# A nanobody against an actinomycete polyketide cyclase

The target was a polyketide cyclase from Actinomycetes: MRRSEVSTSALGPVPVAEAWERYADPSRWADWAPHLRRVELDGVPAGGSSRLHAGMSGRVHGRLGLAVDFVVDAVDEPARTWSWTVRLVRPVPGPFRLDLHHTLVEVPDDTGTSTVAGLVLRGPAPVVLAYRPVARWALRRLVS

The starting nanobody, numbered sequentially along its chain, was: EVQLVESGGGLVQAGGSLRLSCVASGINANLNHGAWYRQPPGNERDWVATIVLEVRVYADSVKGRFTVSRDNAKNTLYLQMNSLEPEDTATYYCWDLSRKIWGQGTLVTVSS

Modelled complex:
């Protein structure tokens, strides 16, 4: 079975530390990611929160009736990278996973405050190609 | 151990062009996110340009004259420098943003 790798990125004025907190608090994901409605975290009561960490799992409810289950594979706060694996649950469970690797990079500029959000997607070619523009849209909001 | 080696520096007349290269070598030597800095004689190291994935960002002093690019197959970053001015005289350093390592530098001297 063949898996493809694609990437996308966005540049914006949000300070890198603030952009990182938007990733590190899953309760905030629906605030900036326009394709997401809400996030449920395994082992966290409704209305509670937990900081992103390796081994964290849960379910993301997207728009259009989509939902995925996820597991966070790695978080490196000093390097501002993290990775997670998602699998489709609704409308029907999918046979394959999508792997996502996120990077935030503070880019010096003449004003001193730009951030690049990068994302590498690995998975079945139709899935990664279809998701790439949606992901870019979300990344632009992350850093805006 | 990954090492960065810059090359392509030299003496050039004002208005000329140079292309700098930065080759990453070693085990797992990929160079996905990189930057160029320069240190004029007797001065601090200043940022010049950054490439992260498809995004390229430049210092105002070099916009329109310098272009950063990447060849992933060769683990190489490039800095194309056009319309060089005496103020561009500096030692140019490659910076790996992920590994936070510097290269050894390559000297560029732009004569009047």
């Amino acid at each position: 079975m063949r898996r493809s790798e694609v990437s996308t990125s966005a540049l914006g004025p949000v300070p890198v530390a603030e952009a990182w907190e938007r990733y590190a608090d899953p309760s905030r994901w629906a605030d900036w990611a326009p394709h997401l409605r809400r996030v449920e975290l395994d082992g966290v009561p409704a209305g509670g929160s937990s900081r992103l960490h390796a081994g964290m799992s849960g379910r993301v409810h997207g728009r259009l009736g989509l939902a995925v289950d996820f597991v966070v594979d790695a978080v490196d706060e000093p390097a501002r990278t993290w990775s997670w694996t998602v699998r489709l649950v609704r409308p029907v469970p999918g046979p394959f996973r999508l792997d996502l690797h996120h990077t935030l990079v503070e880019v010096p500029d003449d004003t001193g405050t730009s951030t690049v959000a990068g994302l590498v997607l690995r998975g079945p070619a139709p899935v990664v190609l279809a998701y790439r523009p949606v992901a870019r849209w979300a990344l632009r909001r992350l850093v805006s | 151990e990954v090492q960065l080696v810059e090359s392509g520096g030299g003496l050039v007349q004002a208005g000329g062009s140079l292309r700098l290269s930065c080759v990453a070598s070693g085990i797992n030597a990929n160079l996905n996110h990189g930057a160029w800095y320069r240190q004029p004689p007797g001065n601090e190291r200043d940022w010049v340009a950054t490439i992260v994935l498809e995004v390229r960002v430049y210092a105002d002093s070099v916009k329109g004259r310098f272009t950063v690019s990447r060849d992933n197959a060769k683990n190489t970053l490039y800095l194309q420098m056009n319309s060089l001015e005496p103020e561009d005289t500096a030692t140019y350093y490659c910076w790996d943003l992920s590994r936070k390592i510097w290269g050894q530098g390559t000297l560029v001297t732009v004569s009047s």

All structures and binding effects described here came from computation rather than measurement.

## Trial 1: glutamate 54 to aspartate, leucine 97 to isoleucine

Changing the binder's glutamate 54 to aspartate and leucine 97 to isoleucine was predicted to be beneficial. In CDR2, Glu54 had only grazed the target's Ser9, whereas the shorter Asp54 hydrogen-bonded to it and formed a salt bridge with the target's Arg136. In CDR3, Ile97 settled against the target's Val105, which leucine had scarcely reached. Either change could explain the gain, and both entered the template, the best design so far.

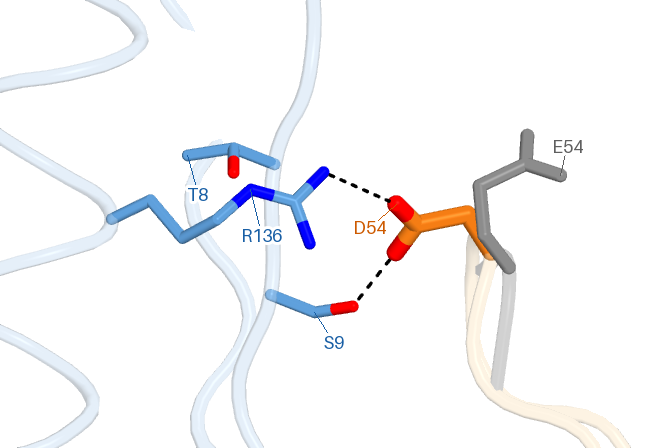
Glutamate 54 to aspartate near Thr8, Ser9 and Arg136, with the old side chain gray, the new one orange and target residues blue. Only one of the repeated predictions is pictured each time, with dashes for its possible hydrogen bonds; the discussion ignores those that don't recur across predictions.

## Trial 2: valine 55 to threonine

Predicted affinity was higher with valine 55 changed to threonine, so this became the template. Val55 had rested on the target's Ser9, Leu11 and Val116. Threonine, similar in shape but carrying a hydroxyl, kept the Val116 contact and hydrogen-bonded to Ser9 through both backbone and side chain. The binder's Val52 also gained a backbone bond to Ser9, suggesting that CDR2 sat more snugly along this target strand.

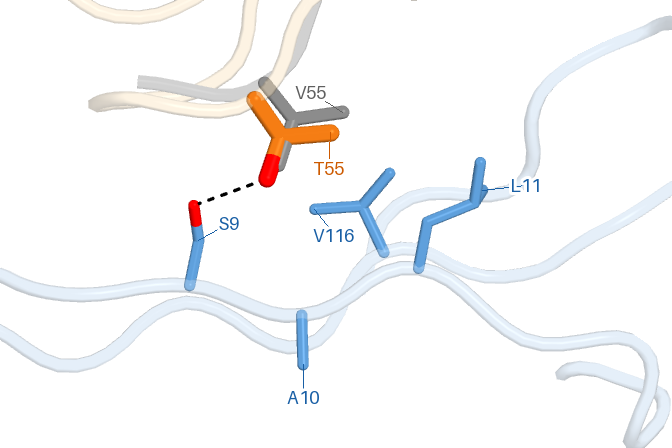
Valine 55 to threonine, with the target's Ser9, Leu11 and Val116.

## Trial 3: leucine 53 to valine, aspartate 54 to tryptophan

Leucine 53 to valine, together with aspartate 54 to tryptophan, was predicted to impair binding severely. The variant could not be placed reliably on the target. In the template, Leu53 lay across the target's Ser7, Ser9, Gly118, Leu119 and Val120, while Asp54 bonded to Ser9. Shortening the former and replacing the latter with a bulky ring may each have spoiled the fit.

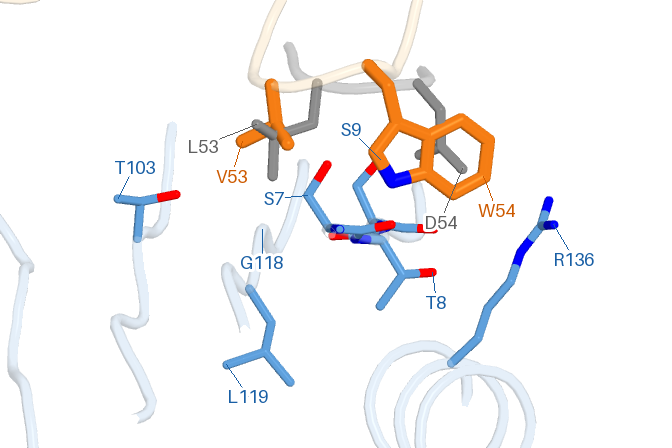
Leucine 53 to valine and aspartate 54 to tryptophan, with the target's Ser7, Ser9 and Gly118.

## Trial 4: histidine 33 to tyrosine, glycine 34 to serine

A variant with histidine 33 changed to tyrosine and glycine 34 to serine outperformed the template in silico and replaced it. In CDR1, the larger Tyr33 ring pressed against the target's Thr103, which histidine had only brushed. Neither residue at position 34 made a lasting target contact. The new packing plausibly outweighed the loss of a Val107 contact and a hydrogen bond to Asp110 on the target, though an indirect contribution from Ser34 remained possible.

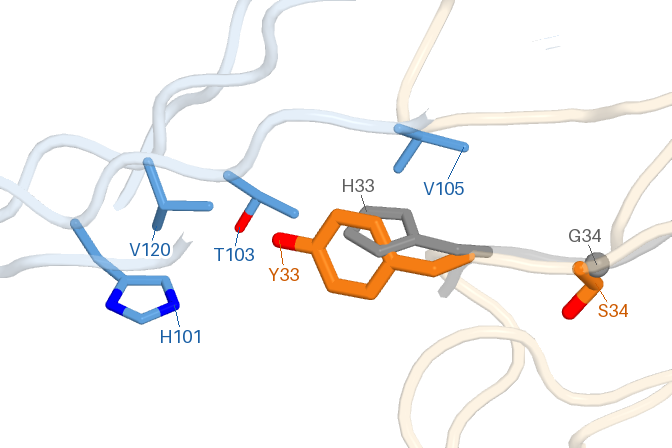
Histidine 33 to tyrosine and glycine 34 to serine, with the target's Thr103 and Val105.

## Trial 5: threonine 55 to valine

Returning threonine 55 to valine was predicted to be deleterious, and the template kept threonine. Valine preserved the backbone bond to the target's Ser9 and packed against Ser9, Ala10 and Val116, but offered no side-chain hydrogen bond. Even a new bond from the binder's Tyr33 to the target's Thr103 did not compensate. As in trial 2, the hydroxyl at position 55 seemed to matter.

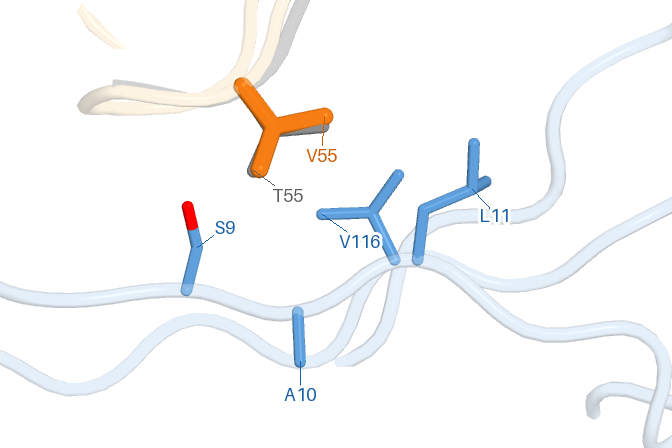
Threonine 55 to valine, with the target's Ser9, Ala10 and Val116.

## Trial 6: tyrosine 33 to phenylalanine, threonine 55 to valine

Predicted affinity was much lower when tyrosine 33 to phenylalanine accompanied threonine 55 to valine. Val55 now made no hydrogen bond to the target's Ser9, while Phe33 touched both Thr103 and Val105. The drop exceeded that for valine alone, suggesting that tyrosine's hydroxyl was useful too, although the template's contacts did not show why. Neither change was kept.

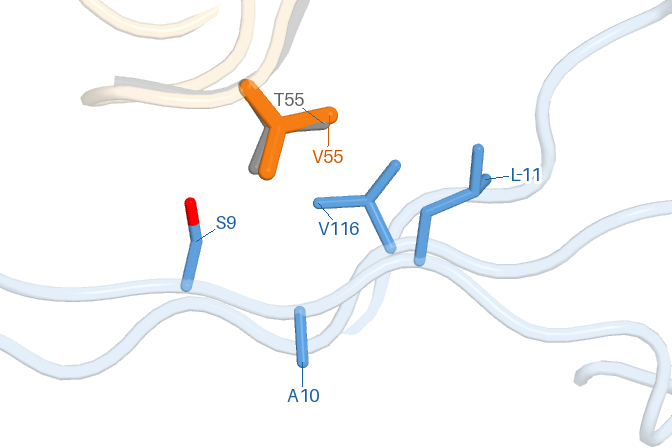
Threonine 55 to valine, with the target's Ser9, Leu11 and Val116.

## Trial 7: leucine 53 to phenylalanine, threonine 55 to arginine

Combining leucine 53 to phenylalanine with threonine 55 to arginine was predicted to be strongly deleterious. No dependable bound arrangement emerged. Leu53 and Thr55 had fitted closely around the target's Ser9, so a rigid ring and a long, charged chain may have been hard to accommodate together. The template stood.

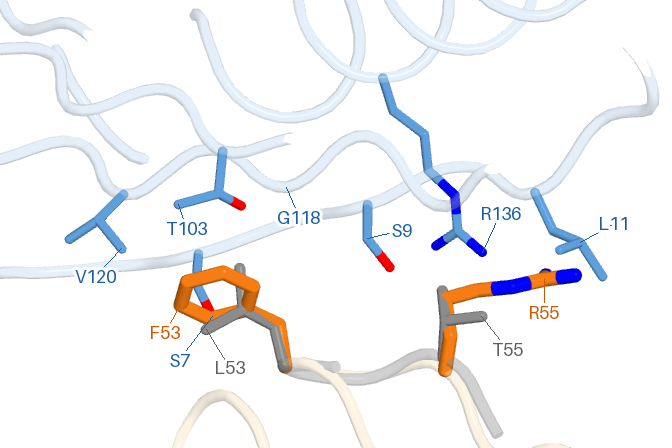
Leucine 53 to phenylalanine and threonine 55 to arginine, with the target's Ser9, Leu11 and Gly118.

## Trial 8: tyrosine 33 to phenylalanine, leucine 53 to glutamine

With tyrosine 33 changed to phenylalanine and leucine 53 to glutamine, the design underperformed badly in silico. Gln53 still reached the target's Ser7 and Gly118 but lost Ser9, Leu119 and Val120, perhaps because a polar amide suited that partly hydrophobic surface poorly. Phe33 again added a contact with the target's Val105. Either change could have contributed to the loss, and both were dropped.

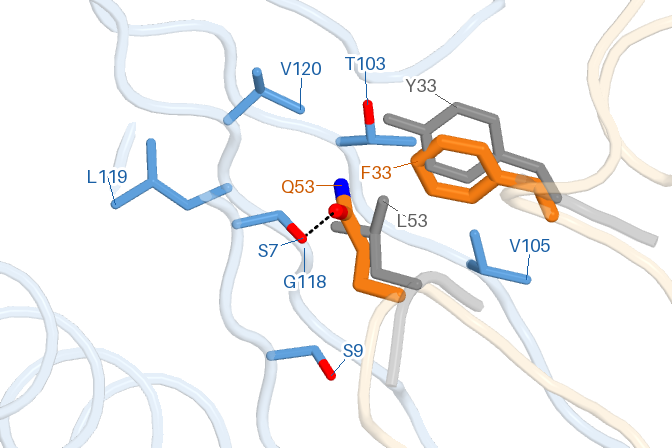
Leucine 53 to glutamine and tyrosine 33 to phenylalanine, with the target's Thr103, Gly118 and Val120.

## Trial 9: tyrosine 33 to threonine, valine 52 to leucine

Tyrosine 33 to threonine, paired with valine 52 to leucine, lowered predicted affinity, leaving the template unchanged. The small Thr33 touched the target's Val105 instead of Thr103. Leu52 extended its packing from Val105 and Val116 to Thr103 and Gly118, but lost the backbone bond to Ser9. Broader packing apparently did not make up for losing that bond and the aromatic ring.

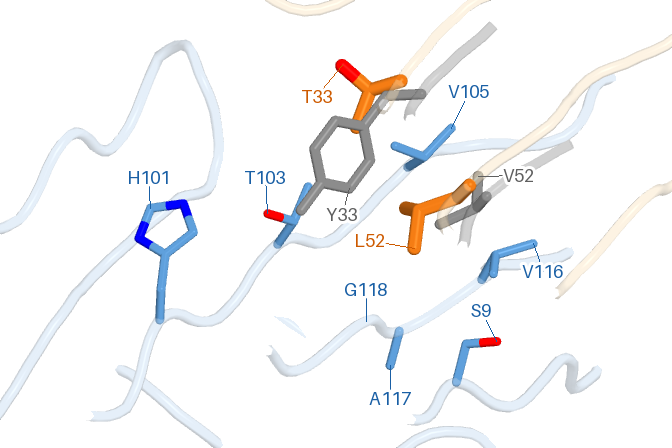
Valine 52 to leucine and tyrosine 33 to threonine, with the target's Ser9, Thr103 and Val105.

## Trial 10: valine 52 to leucine, leucine 53 to serine

Changing valine 52 to leucine and leucine 53 to serine was predicted to impair binding greatly, and the pair was discarded. The model gave no trustworthy position for the binder. Leu52 had been compatible with a bound structure in the previous trial, so suspicion fell on serine, probably too small to cover the target surface around Gly118, though it was not tested alone.

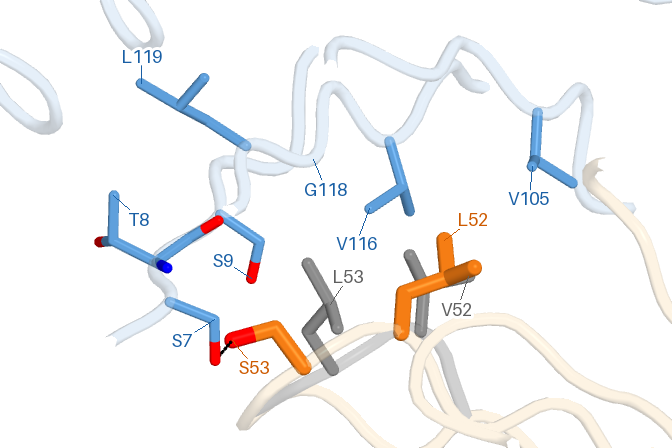
Leucine 53 to serine and valine 52 to leucine, with the target's Ser9, Val116 and Gly118.

## Trial 11: valine 57 to glycine

On its own, valine 57 to glycine sharply lowered predicted affinity. This CDR2 valine had bridged the target's Leu11 and Val107, and glycine held neither. The binder's Trp47 also lost the target's Val107, and Leu53 lost Val120, despite gains elsewhere. Removing the side chain probably left a hydrophobic patch uncovered and may have loosened the loop. Valine stayed.

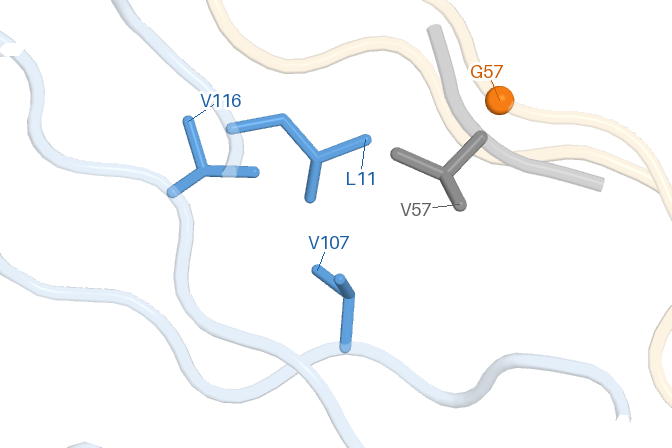
Valine 57 to glycine, with the target's Leu11, Val107 and Val116.

## Trial 12: leucine 53 to arginine, threonine 55 to alanine

The combination of leucine 53 to arginine and threonine 55 to alanine fell far below the template in silico and was set aside. Its placement on the target was uncertain. Arginine would bring a charge to the surface leucine had covered, while alanine would remove the hydroxyl that bonded to the target's Ser9.

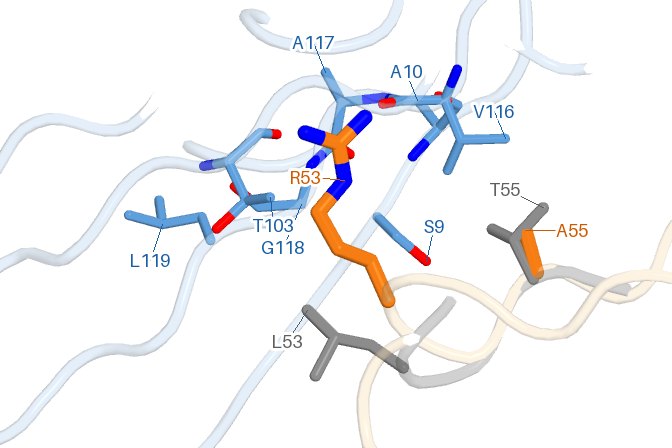
Leucine 53 to arginine and threonine 55 to alanine, laid onto the earlier design's pose near the target's Ser9, Val116 and Gly118.

## Trial 13: tyrosine 33 to arginine

A large loss of affinity was predicted for tyrosine 33 to arginine. Yet Arg33 kept the packing on the target's Thr103, added Val105, and hydrogen-bonded to Thr103 and the Ala79 backbone. These contacts did not explain the result; the cost of confining a flexible, charged chain was one possibility. The template retained tyrosine.

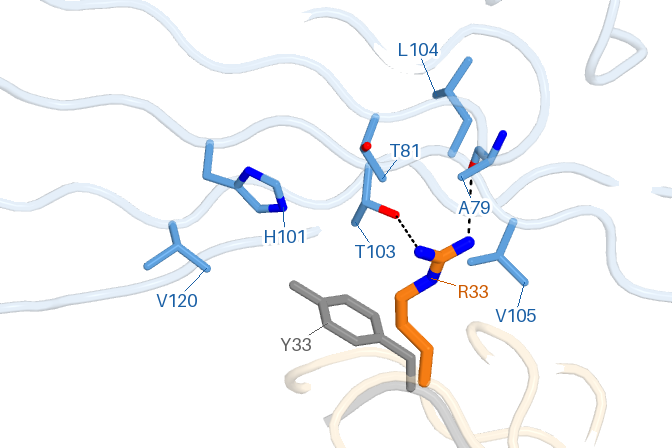
Tyrosine 33 to arginine, with the target's Ala79, Thr103 and Val105.

## Trial 14: aspartate 54 to serine, valine 57 to alanine

Aspartate 54 to serine plus valine 57 to alanine was predicted to be deleterious and was not adopted. Ser54 still bonded to the target's Ser9 but lost aspartate's bond to its backbone. Ala57 only skimmed the target's Leu11 and Val107. Both smaller side chains seemed to do part of their predecessors' work, and the milder loss than with Gly57 was consistent with a methyl group providing some cover.

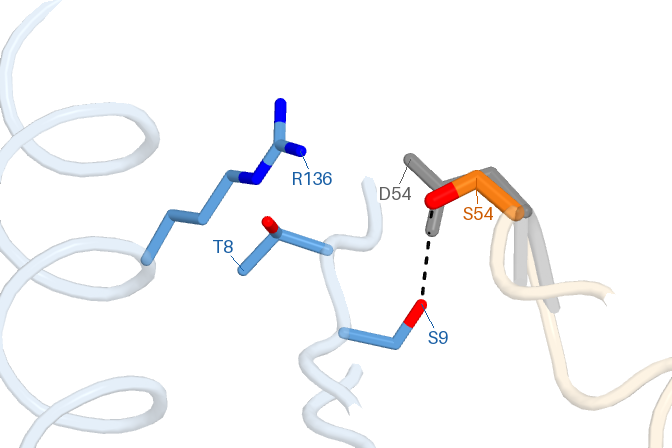
Aspartate 54 to serine, with the target's Thr8, Ser9 and Arg136.

## Trial 15: aspartate 54 to phenylalanine, threonine 55 to arginine

Changing aspartate 54 to phenylalanine and threonine 55 to arginine made the design underperform by a wide margin in silico. Phe54 gave up the bonds to the target's Ser9 and merely grazed Ser7. Arg55 bonded to Ser9 and packed widely, but the binder's Val52 lost its backbone bond to that residue. Disruption of the network around Ser9 was a likely cause, and neither change was kept.

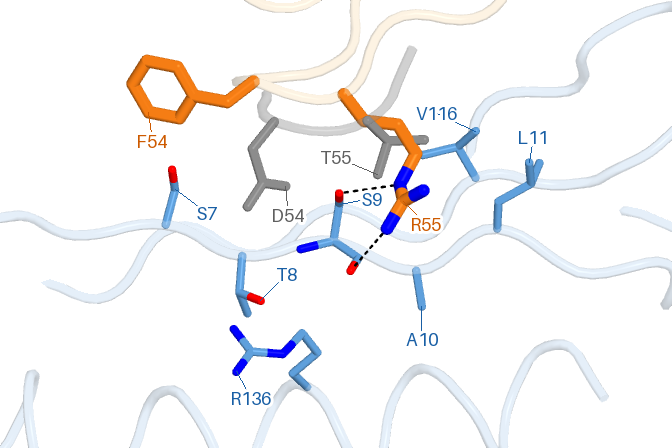
Threonine 55 to arginine and aspartate 54 to phenylalanine, with the target's Ser7, Ser9 and Leu11.

## What this target wants from a binder

The best design overall came from trial 4 and carried Tyr33, Ser34, Asp54, Thr55 and Ile97. Its modelled interface was confident, and its predicted affinity was far higher than that of the starting nanobody.

Its sequence was: EVQLVESGGGLVQAGGSLRLSCVASGINANLNYSAWYRQPPGNERDWVATIVLDTRVYADSVKGRFTVSRDNAKNTLYLQMNSLEPEDTATYYCWDISRKIWGQGTLVTVSS

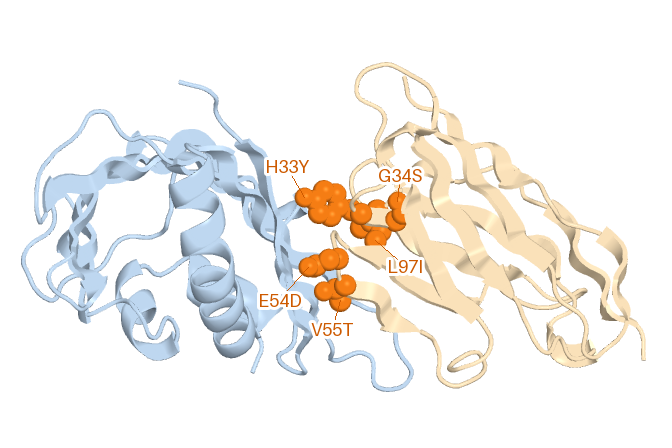
The final complex, with the target pale blue, the binder pale orange and side chains that differ from the start as orange spheres.

The predictions favored a CDR2 fastened to the target's Ser9 through the Val52 backbone and compact, polar Asp54 and Thr55. Around these bonds they favored aliphatic packing: Val52 on the target's Val105 and Val116, Leu53 around Gly118, and Val57 on Leu11 and Val107. Beyond CDR2, Tyr33 covered the target's Thr103, Ile97 met Val105, and the framework's Trp47 rested on the loop from Val107 to Asp109. The binder's Asp60 remained near the target's like-charged Asp110, an untested position.

The predictions argued against removing the hydroxyl at position 55, stripping the side chain at 57 or placing arginine at 33. Replacements for Leu53, rings at 54 and arginine at 55 also fared poorly, though only in combinations. Extra contacts alone did not raise predicted affinity; this surface appeared to prefer closely fitting side chains that left the bonds to Ser9 intact.